Mutating a minibinder against a Bacillaceae protein-tyrosine-phosphatase

The target was a protein-tyrosine-phosphatase from Bacillaceae.

Target sequence: MIRILFVCLGNICRSPMAEAIFRKKAAAHGLSEQIHIESAGTGHWHVGEPPHEGTMNILSENEIDAGGLTARQVVKEDLDSFDIVVALDAENLGFLQTLRKQTQKVEIVRLLDYSEREESDVPDPYFTGNFQEVYEMIDEACASLLEEVEKEWL

Starting binder sequence: QELSPEERRRARREARRARDARYQAAFDEIKALPPSEQQARYEELRAKYGYEDPEQFDAQYRHLQAMQ

Modelled complex:
Amino acid sequence: MIRILFVCLGNICRSPMAEAIFRKKAAAHGLSEQIHIESAGTGHWHVGEPPHEGTMNILSENEIDAGGLTARQVVKEDLDSFDIVVALDAENLGFLQTLRKQTQKVEIVRLLDYSEREESDVPDPYFTGNFQEVYEMIDEACASLLEEVEKEWL
Amino acid sequence: QELSPEERRRARREARRARDARYQAAFDEIKALPPSEQQARYEELRAKYGYEDPEQFDAQYRHLQAMQ
Repeated sequence: MIRILFVCLGNICRSPMAEAIFRKKAAAHGLSEQIHIESAGTGHWHVGEPPHEGTMNILSENEIDAGGLTARQVVKEDLDSFDIVVALDAENLGFLQTLRKQTQKVEIVRLLDYSEREESDVPDPYFTGNFQEVYEMIDEACASLLEEVEKEWL
Repeated sequence: QELSPEERRRARREARRARDARYQAAFDEIKALPPSEQQARYEELRAKYGYEDPEQFDAQYRHLQAMQ
């Protein structure tokens, strides 16, 4: 069982979108029983909330189920429990690397490291309003990430 | 002969781990200094090592300061 955690700021826009997209791709490849997927936020402001309406709408338009997701905050124990922790942007990455101890074996990566796009960061649609752009970035990067997980971790 | 896909993935993973180790060593050094000296040392190490991912380096410094 490989455990993957997607991390953004609030855990209502980007990281729950990534979780839902990646879960659907893993299921389509027959990997649902081999990959455990969660998402979390570096901030606490939205703990307990469902995904943002914009995230729910874009997932629904693409026939991706995101029912039952609720926001939670990253805790130090996540860096012991997960094999791969995926930051949505440089700020999330910096938070996670500062939280990590050198003795932990977790792989901390940035999502767009698995993209051919020029951008290194997934923009936060909470502030930009552009959920379609974010969906396209996440969808492309998740396909490449799944290939890496399947070939190198499973 | 080019690297196989598997060799390329491994090389990328190893390069990332090496960068992360360099960054962690840099921040361990900064953390060991008195607060009044940390900014100057951060700027020096950023010039030396931060070129690969300056946004990550800067974010990591901000969070280090916030956690102290």

Every structure and effect described here came from comparing computer predictions of the complex, and none was measured.

Step 1 made the mutation L64H in the binder's third helix, where Leu64 only grazed the target's Thr98. With histidine there, the binder appeared in the prediction to bind far less tightly than the starting design, which remained the template, the best design so far. The variant could not be placed reliably on the target. So small a contact hardly explains this, though leucine may have supported the binder's own fold.

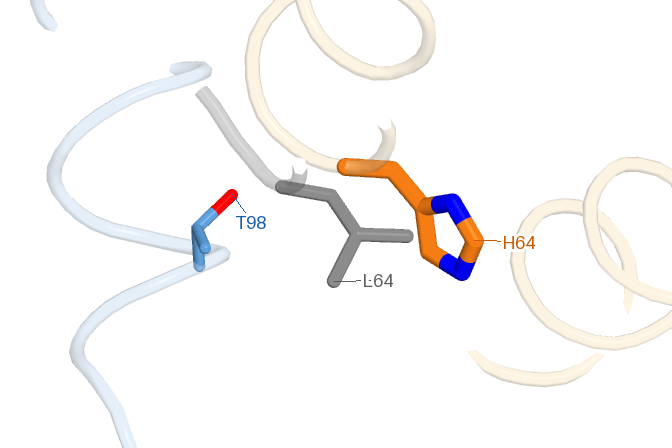
L64H beside target Thr98, with the old side chain in gray, the new one in orange and target residues in blue. These views use one predicted model apiece and draw its polar contacts as dashes; the text goes by what most predictions agree on, which may be fewer bonds.

Step 2 combined D28E, A59L and R62G. In the first helix, binder Asp28 hydrogen-bonded to target Gln102, while in the third, Ala59 rested against target Glu91 and Arg62 formed a salt bridge with it. The variant's predicted grip was far looser than before, and it was dropped. No dependable binding position emerged. Glycine removes a charge and tends to destabilize helices, and leucine may have crowded Glu91, but the effects could not be separated.

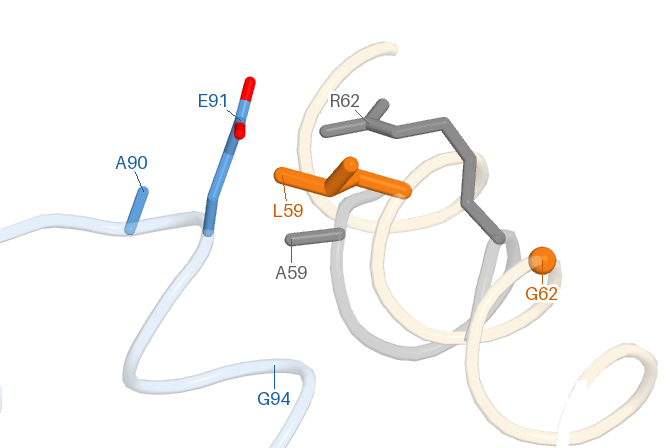
A59L and R62G near target Ala90, Glu91 and Gly94.

Step 3 tried Q24N in the first helix, where binder Gln24 lay against target Gln102. Predicted affinity stayed about level with the template, which was retained. Asn24 still reached Gln102, suggesting that the shorter amide served equally well, although binder His63 lost some contact with target Glu91.

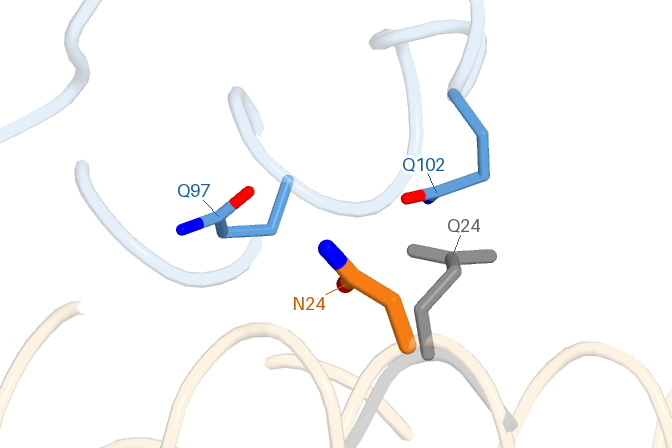
Q24N with target Gln97 and Gln102.

Step 4 paired Q60L with H63Y in the third helix. Binder Gln60 touched target Gly94 and Gln97 and made a backbone hydrogen bond with Thr98. Binder His63 hydrogen-bonded to target Glu91 and nestled against Gly94, Phe95 and Thr98. In simulations, the variant was predicted to bind far less favorably than the template, and it was discarded. Its placement was uncertain, and either mutation could have disturbed this closely fitted patch.

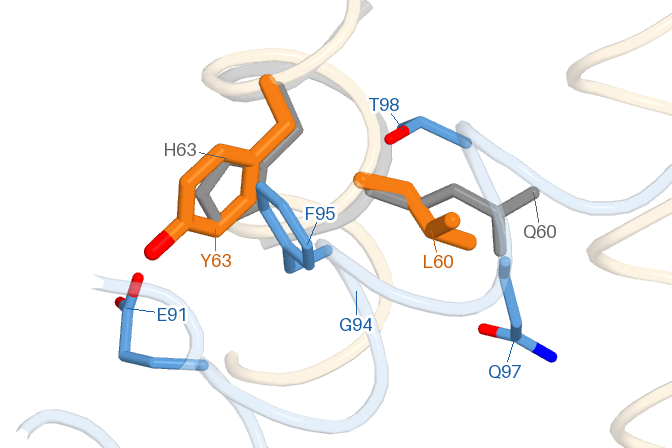
Q60L and H63Y facing target Glu91, Gly94, Phe95, Gln97 and Thr98.

Step 5 introduced R9Y, Q56F and H63K. Binder Arg9, early in the first helix, touched target Glu148 and Lys151 and formed a salt bridge with Glu152. In the third helix, Gln56 leaned on target Leu93 and His63 occupied the patch beside Phe95. The computed call was that binding was sharply down, so the template stood. The prediction settled on no clear arrangement. Losing a positive charge near glutamates, losing the histidine ring or adding bulk at position 56 could each have contributed.

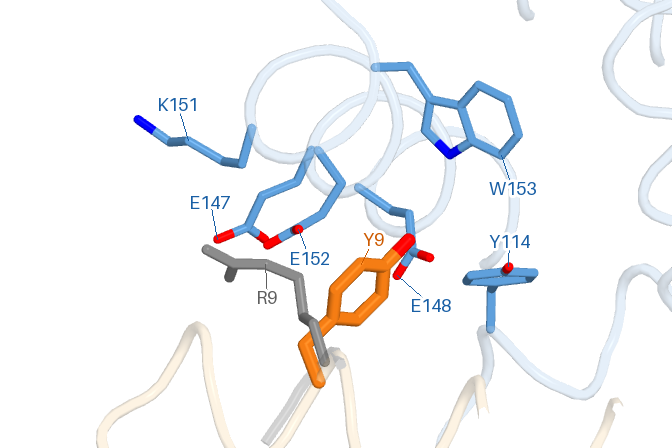
R9Y laid onto the earlier design's pose, near target Glu148, Lys151 and Glu152.

Step 6 made R17Q and D20Q in the first helix. Binder Arg17 formed a salt bridge with target Glu107, and binder Asp20 formed one with Arg100 while hydrogen-bonding to Gln97. Introducing the pair was predicted to weaken binding greatly, and neither mutation was kept. The complex was poorly defined, plausibly because neutral glutamines could replace neither charge pair.

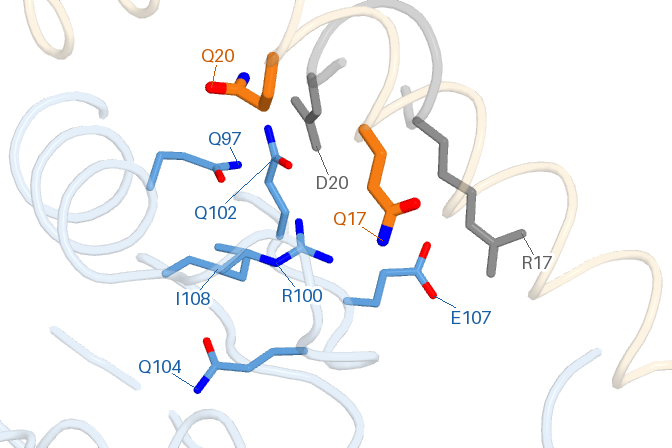
R17Q and D20Q near target Gln97, Arg100 and Glu107.

Step 7 tested R62K at the binder's salt bridge to target Glu91. With lysine, the modelled binder appeared to bind about as tightly, and the template kept arginine. Lys62 preserved the bridge, although binder His63 lost some contact with Glu91. Either positive side chain seemed adequate here.

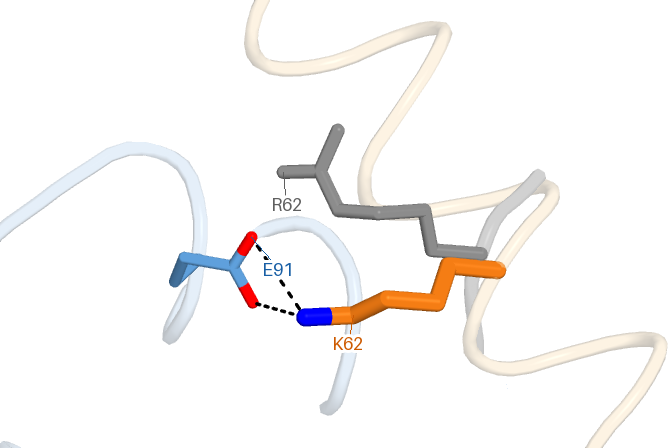
R62K opposite target Glu91.

Step 8 made D20L alone, replacing the binder aspartate that engaged target Gln97 and Arg100. The predicted grip was far looser than before, and the mutation was rejected. No trustworthy pose was found. Leucine can form neither a side-chain hydrogen bond nor a salt bridge, so it probably suited these polar neighbors poorly.

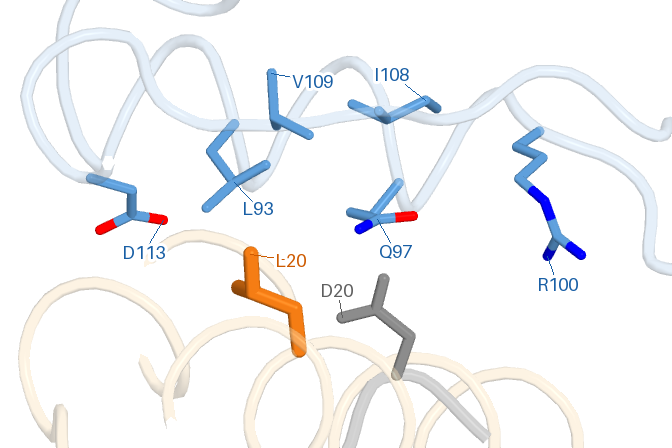
D20L among target Gln97, Arg100, Ile108 and Asp113.

Step 9 combined R12K and Q24F in the first helix. Binder Arg12 had no consistent partner on the target, and Gln24 lay against target Gln102. Predicted affinity rose above that of the template, and this variant became the new one. Lys12 hydrogen-bonded to the backbone of target Asp113, while Phe24 covered Lys101 as well as Gln102. An aromatic ring can lie along the carbon portions of long polar side chains, which may have helped, but the credit belonged to the pair.

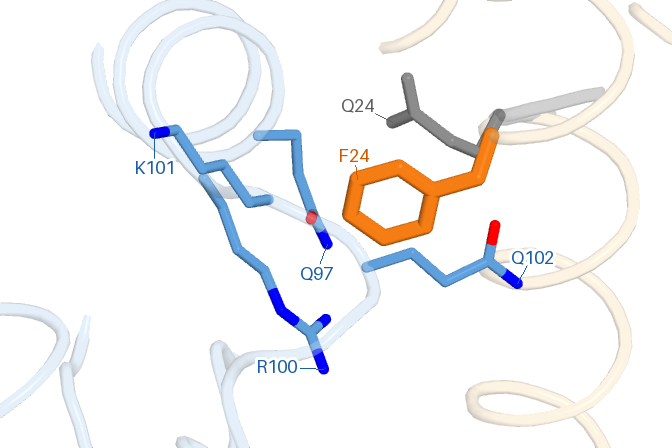
Q24F beside target Gln97, Arg100, Lys101 and Gln102.

Step 10 introduced D20N, F24R and Q60Y. In the template, binder Asp20 hydrogen-bonded to target Gln97, Phe24 covered Lys101 and Gln102, and Gln60 sat against Gly94, Gln97 and Thr98. In simulations, the variant was predicted to bind about as favorably as the template, and it was not adopted.

The binder shifted on the target. Asn20 only brushed target Glu107, Val109 and Asp113. Arg24 hydrogen-bonded to the backbone of Gln104 and Val106 but pressed against the like-charged Arg100, and Tyr60 lay on Gln97 and Thr98. Elsewhere, binder Arg17 gained a salt bridge while Arg13 and Arg16 each lost one, so gains and losses may have cancelled.

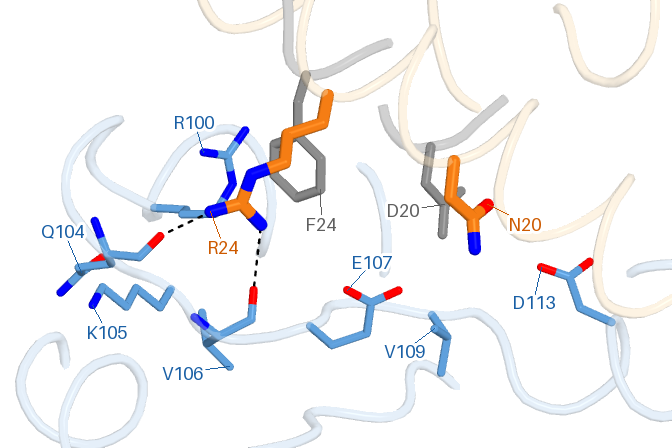
D20N and F24R near target Arg100, Gln104, Val106 and Asp113, with the old binder laid onto the new pose.

Step 11 made D20N by itself, altering the binder's hydrogen-bond partner for target Gln97. The computed call was that binding was down, and Asp20 stayed. Asn20 bonded to the backbone of target Ile108 instead, and binder Arg19 came close to the like-charged target Arg110. Aspartate's charge may have helped position the helix, and the other mutations in step 10 may have offset its loss.

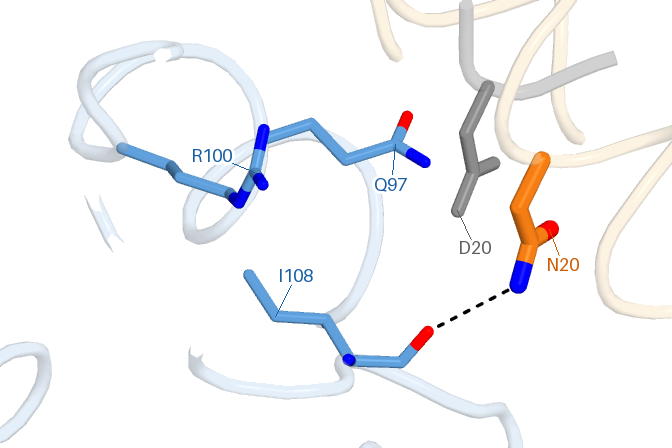
D20N with target Gln97, Arg100 and Ile108.

Step 12 paired D20N with H63Y, changing the binder's contact with target Gln97 and its ring beside Glu91, Gly94, Phe95 and Thr98. Together they were expected to weaken binding, so the template was unchanged. Asn20 again turned to target Ile108, while Tyr63 kept histidine's neighbors and a hydrogen bond to Glu91. Binder Arg19 gained a salt bridge to target Asp113 but again approached Arg110. Since D20N alone had also lost ground, it could account for this result.

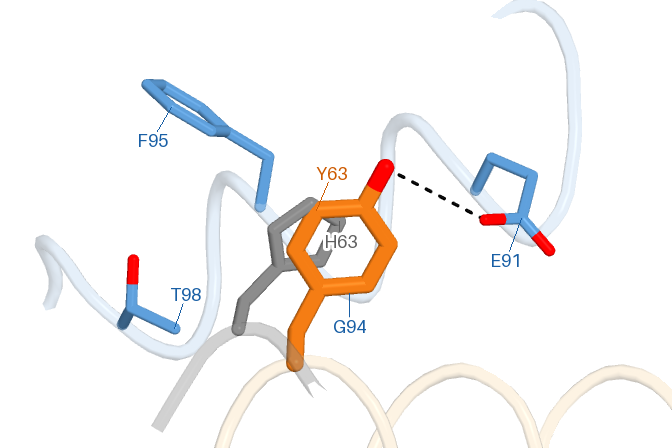
H63Y against target Glu91, Gly94, Phe95 and Thr98.

Step 13 made Q56L, Y61W and M67F in the third helix. Binder Gln56 touched target Leu93, Tyr61 had no lasting target contact, and Met67 lay on Phe95 and Thr98. With all three, the modelled binder appeared to bind more tightly, and it became the template.

Leu56 reached target Ala90 as well as Leu93, Phe67 extended its contacts to Leu99, and Trp61 stayed clear of the target. Fuller coverage of this hydrophobic surface was a plausible cause, though no mutation was isolated. The first helix also changed partners: binder Arg8 and Arg9 formed salt bridges with target Glu116, and Lys12 moved its hydrogen bond to the backbone of Leu112.

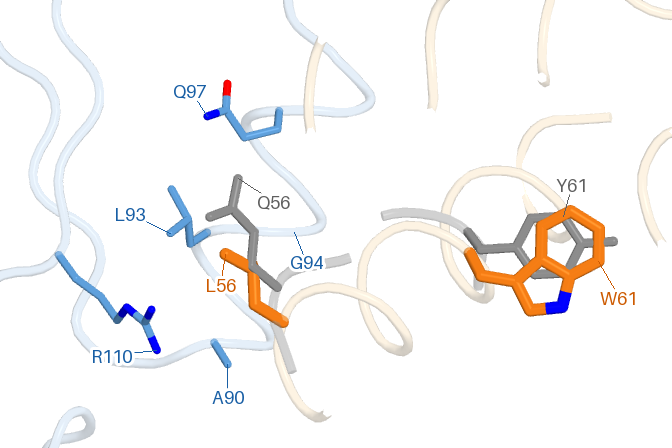
Q56L and Y61W with target Ala90, Leu93, Gly94 and Gln97.

Step 14 tested D28E alone, where binder Asp28 hydrogen-bonded to target Gln102. The predicted grip was tighter than before, and the mutation was carried forward. Glu28 made no persistent target contact, so the contacts did not explain the gain. Glutamate favors helices more than aspartate does and may have steadied the binder.

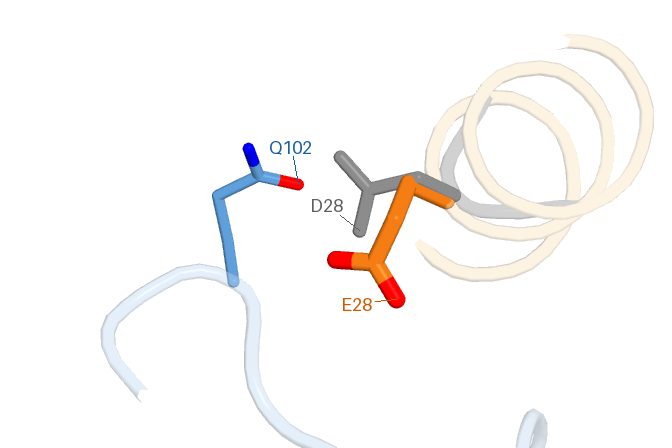
D28E near target Gln102.

Step 15 made R8A, replacing a binder arginine that formed a salt bridge with target Glu116. Predicted affinity stayed roughly level with the template, which kept Arg8. Ala8 had no regular contact with the target. The bridge was probably dispensable because binder Arg9 also paired with Glu116.

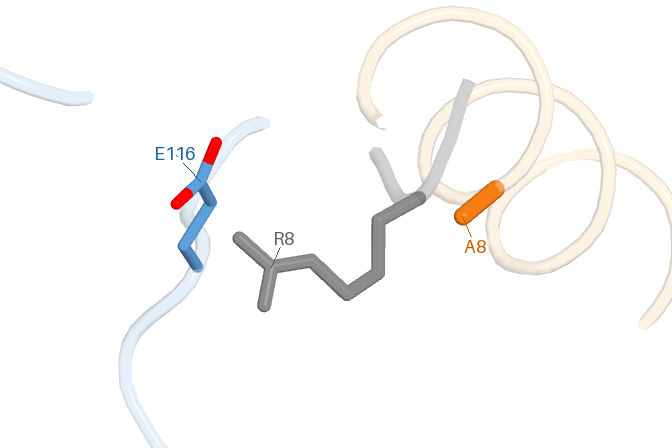
R8A near target Glu116.

Step 16 combined R16E and F24L. Binder Arg16 formed a salt bridge with target Asp113 and a hydrogen bond with Ser120, and Phe24 by now rested on Gln97, Arg100 and Gln102. In simulations, the variant was predicted to bind less favorably than the template, and it was set aside. Glu16 put a negative charge beside Asp113, Leu24 no longer reached Gln102, and binder Arg8 and Arg9 lost their bridges to Glu116. Charge repulsion was a likely contributor, but the smaller side chain at position 24 may also have mattered.

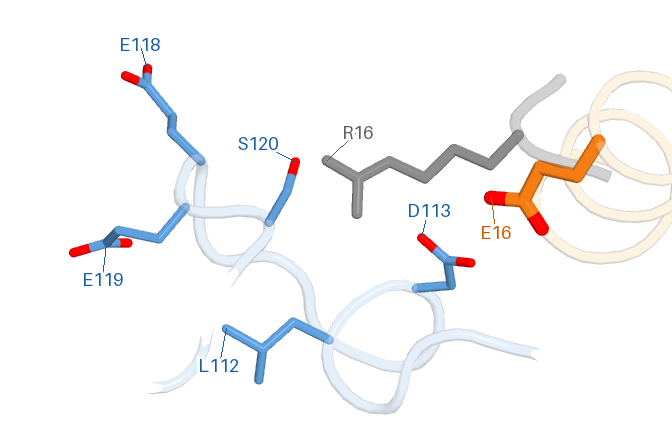
R16E near target Asp113, Glu118, Glu119 and Ser120.

Step 17 tried H63Y alone. Binder His63 hydrogen-bonded to both the side chain and backbone of target Glu91 and lay against Gly94, Phe95 and Thr98. The computed call was that binding was up, and the variant became the template. Tyr63 kept the side-chain bond to Glu91 and the contacts with the other three, while binder Gln60 gained a hydrogen bond to target Gln97. The larger ring may have fitted better over Gly94, which has no side chain. This cast suspicion on Q60L in step 4 and D20N in step 12, although those templates differed.

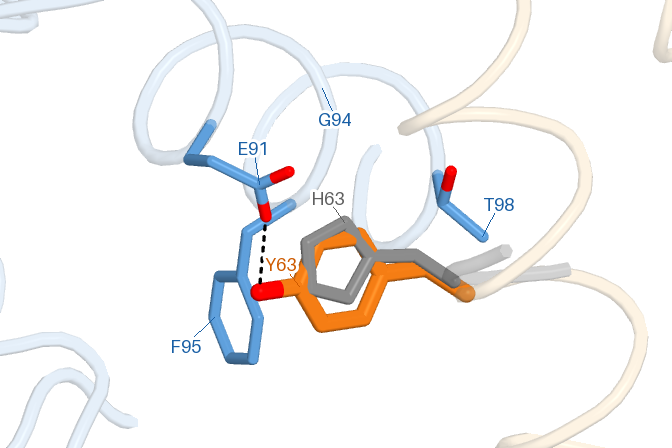
H63Y among target Glu91, Gly94, Phe95 and Thr98.

That variant was the best overall, carrying R12K, Q24F, D28E, Q56L, Y61W, H63Y and M67F. It was predicted to bind far better than the starting design, with a confidently modelled interface.

Final binder sequence: QELSPEERRRAKREARRARDARYFAAFEEIKALPPSEQQARYEELRAKYGYEDPELFDAQWRYLQAFQ

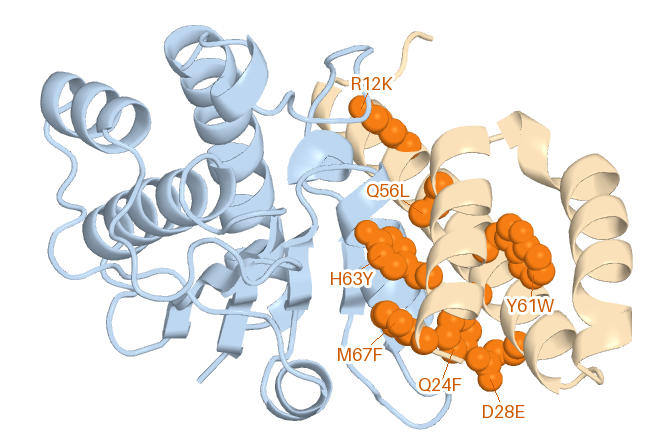
The final complex, with the target in pale blue, the binder in pale orange and side chains that differ from the start as orange spheres.

The predictions favored a binder whose third helix covered the target helix from Ala90 to Leu99, with hydrophobic Leu56 on Leu93, Phe67 on Phe95, Thr98 and Leu99, and Tyr63 supplying both a ring over Gly94 and a hydrogen bond to Glu91. Around these, the best design kept polar Gln60 against target Gln97, a positive residue at 62 for Glu91, and Asp53 paired with Arg110.

Along the first helix, the predictions favored positive side chains facing the target's acidic residues: Arg9 with Glu116, Arg13 with Glu148, Arg16 with Asp113 and Arg17 with Glu107. Binder Lys12 bonded to the target backbone, Asp20 sat by Gln97, and aromatic Phe24 covered Gln97, Arg100 and Gln102. Glutamate was preferred to aspartate at position 28, and Arg8 was optional. The predictions argued against leucine or asparagine at 20 and histidine at 64. Less certainly, because they came with other mutations, they also discouraged a negative charge at 16, leucine at 60, glycine at 62 and lysine at 63.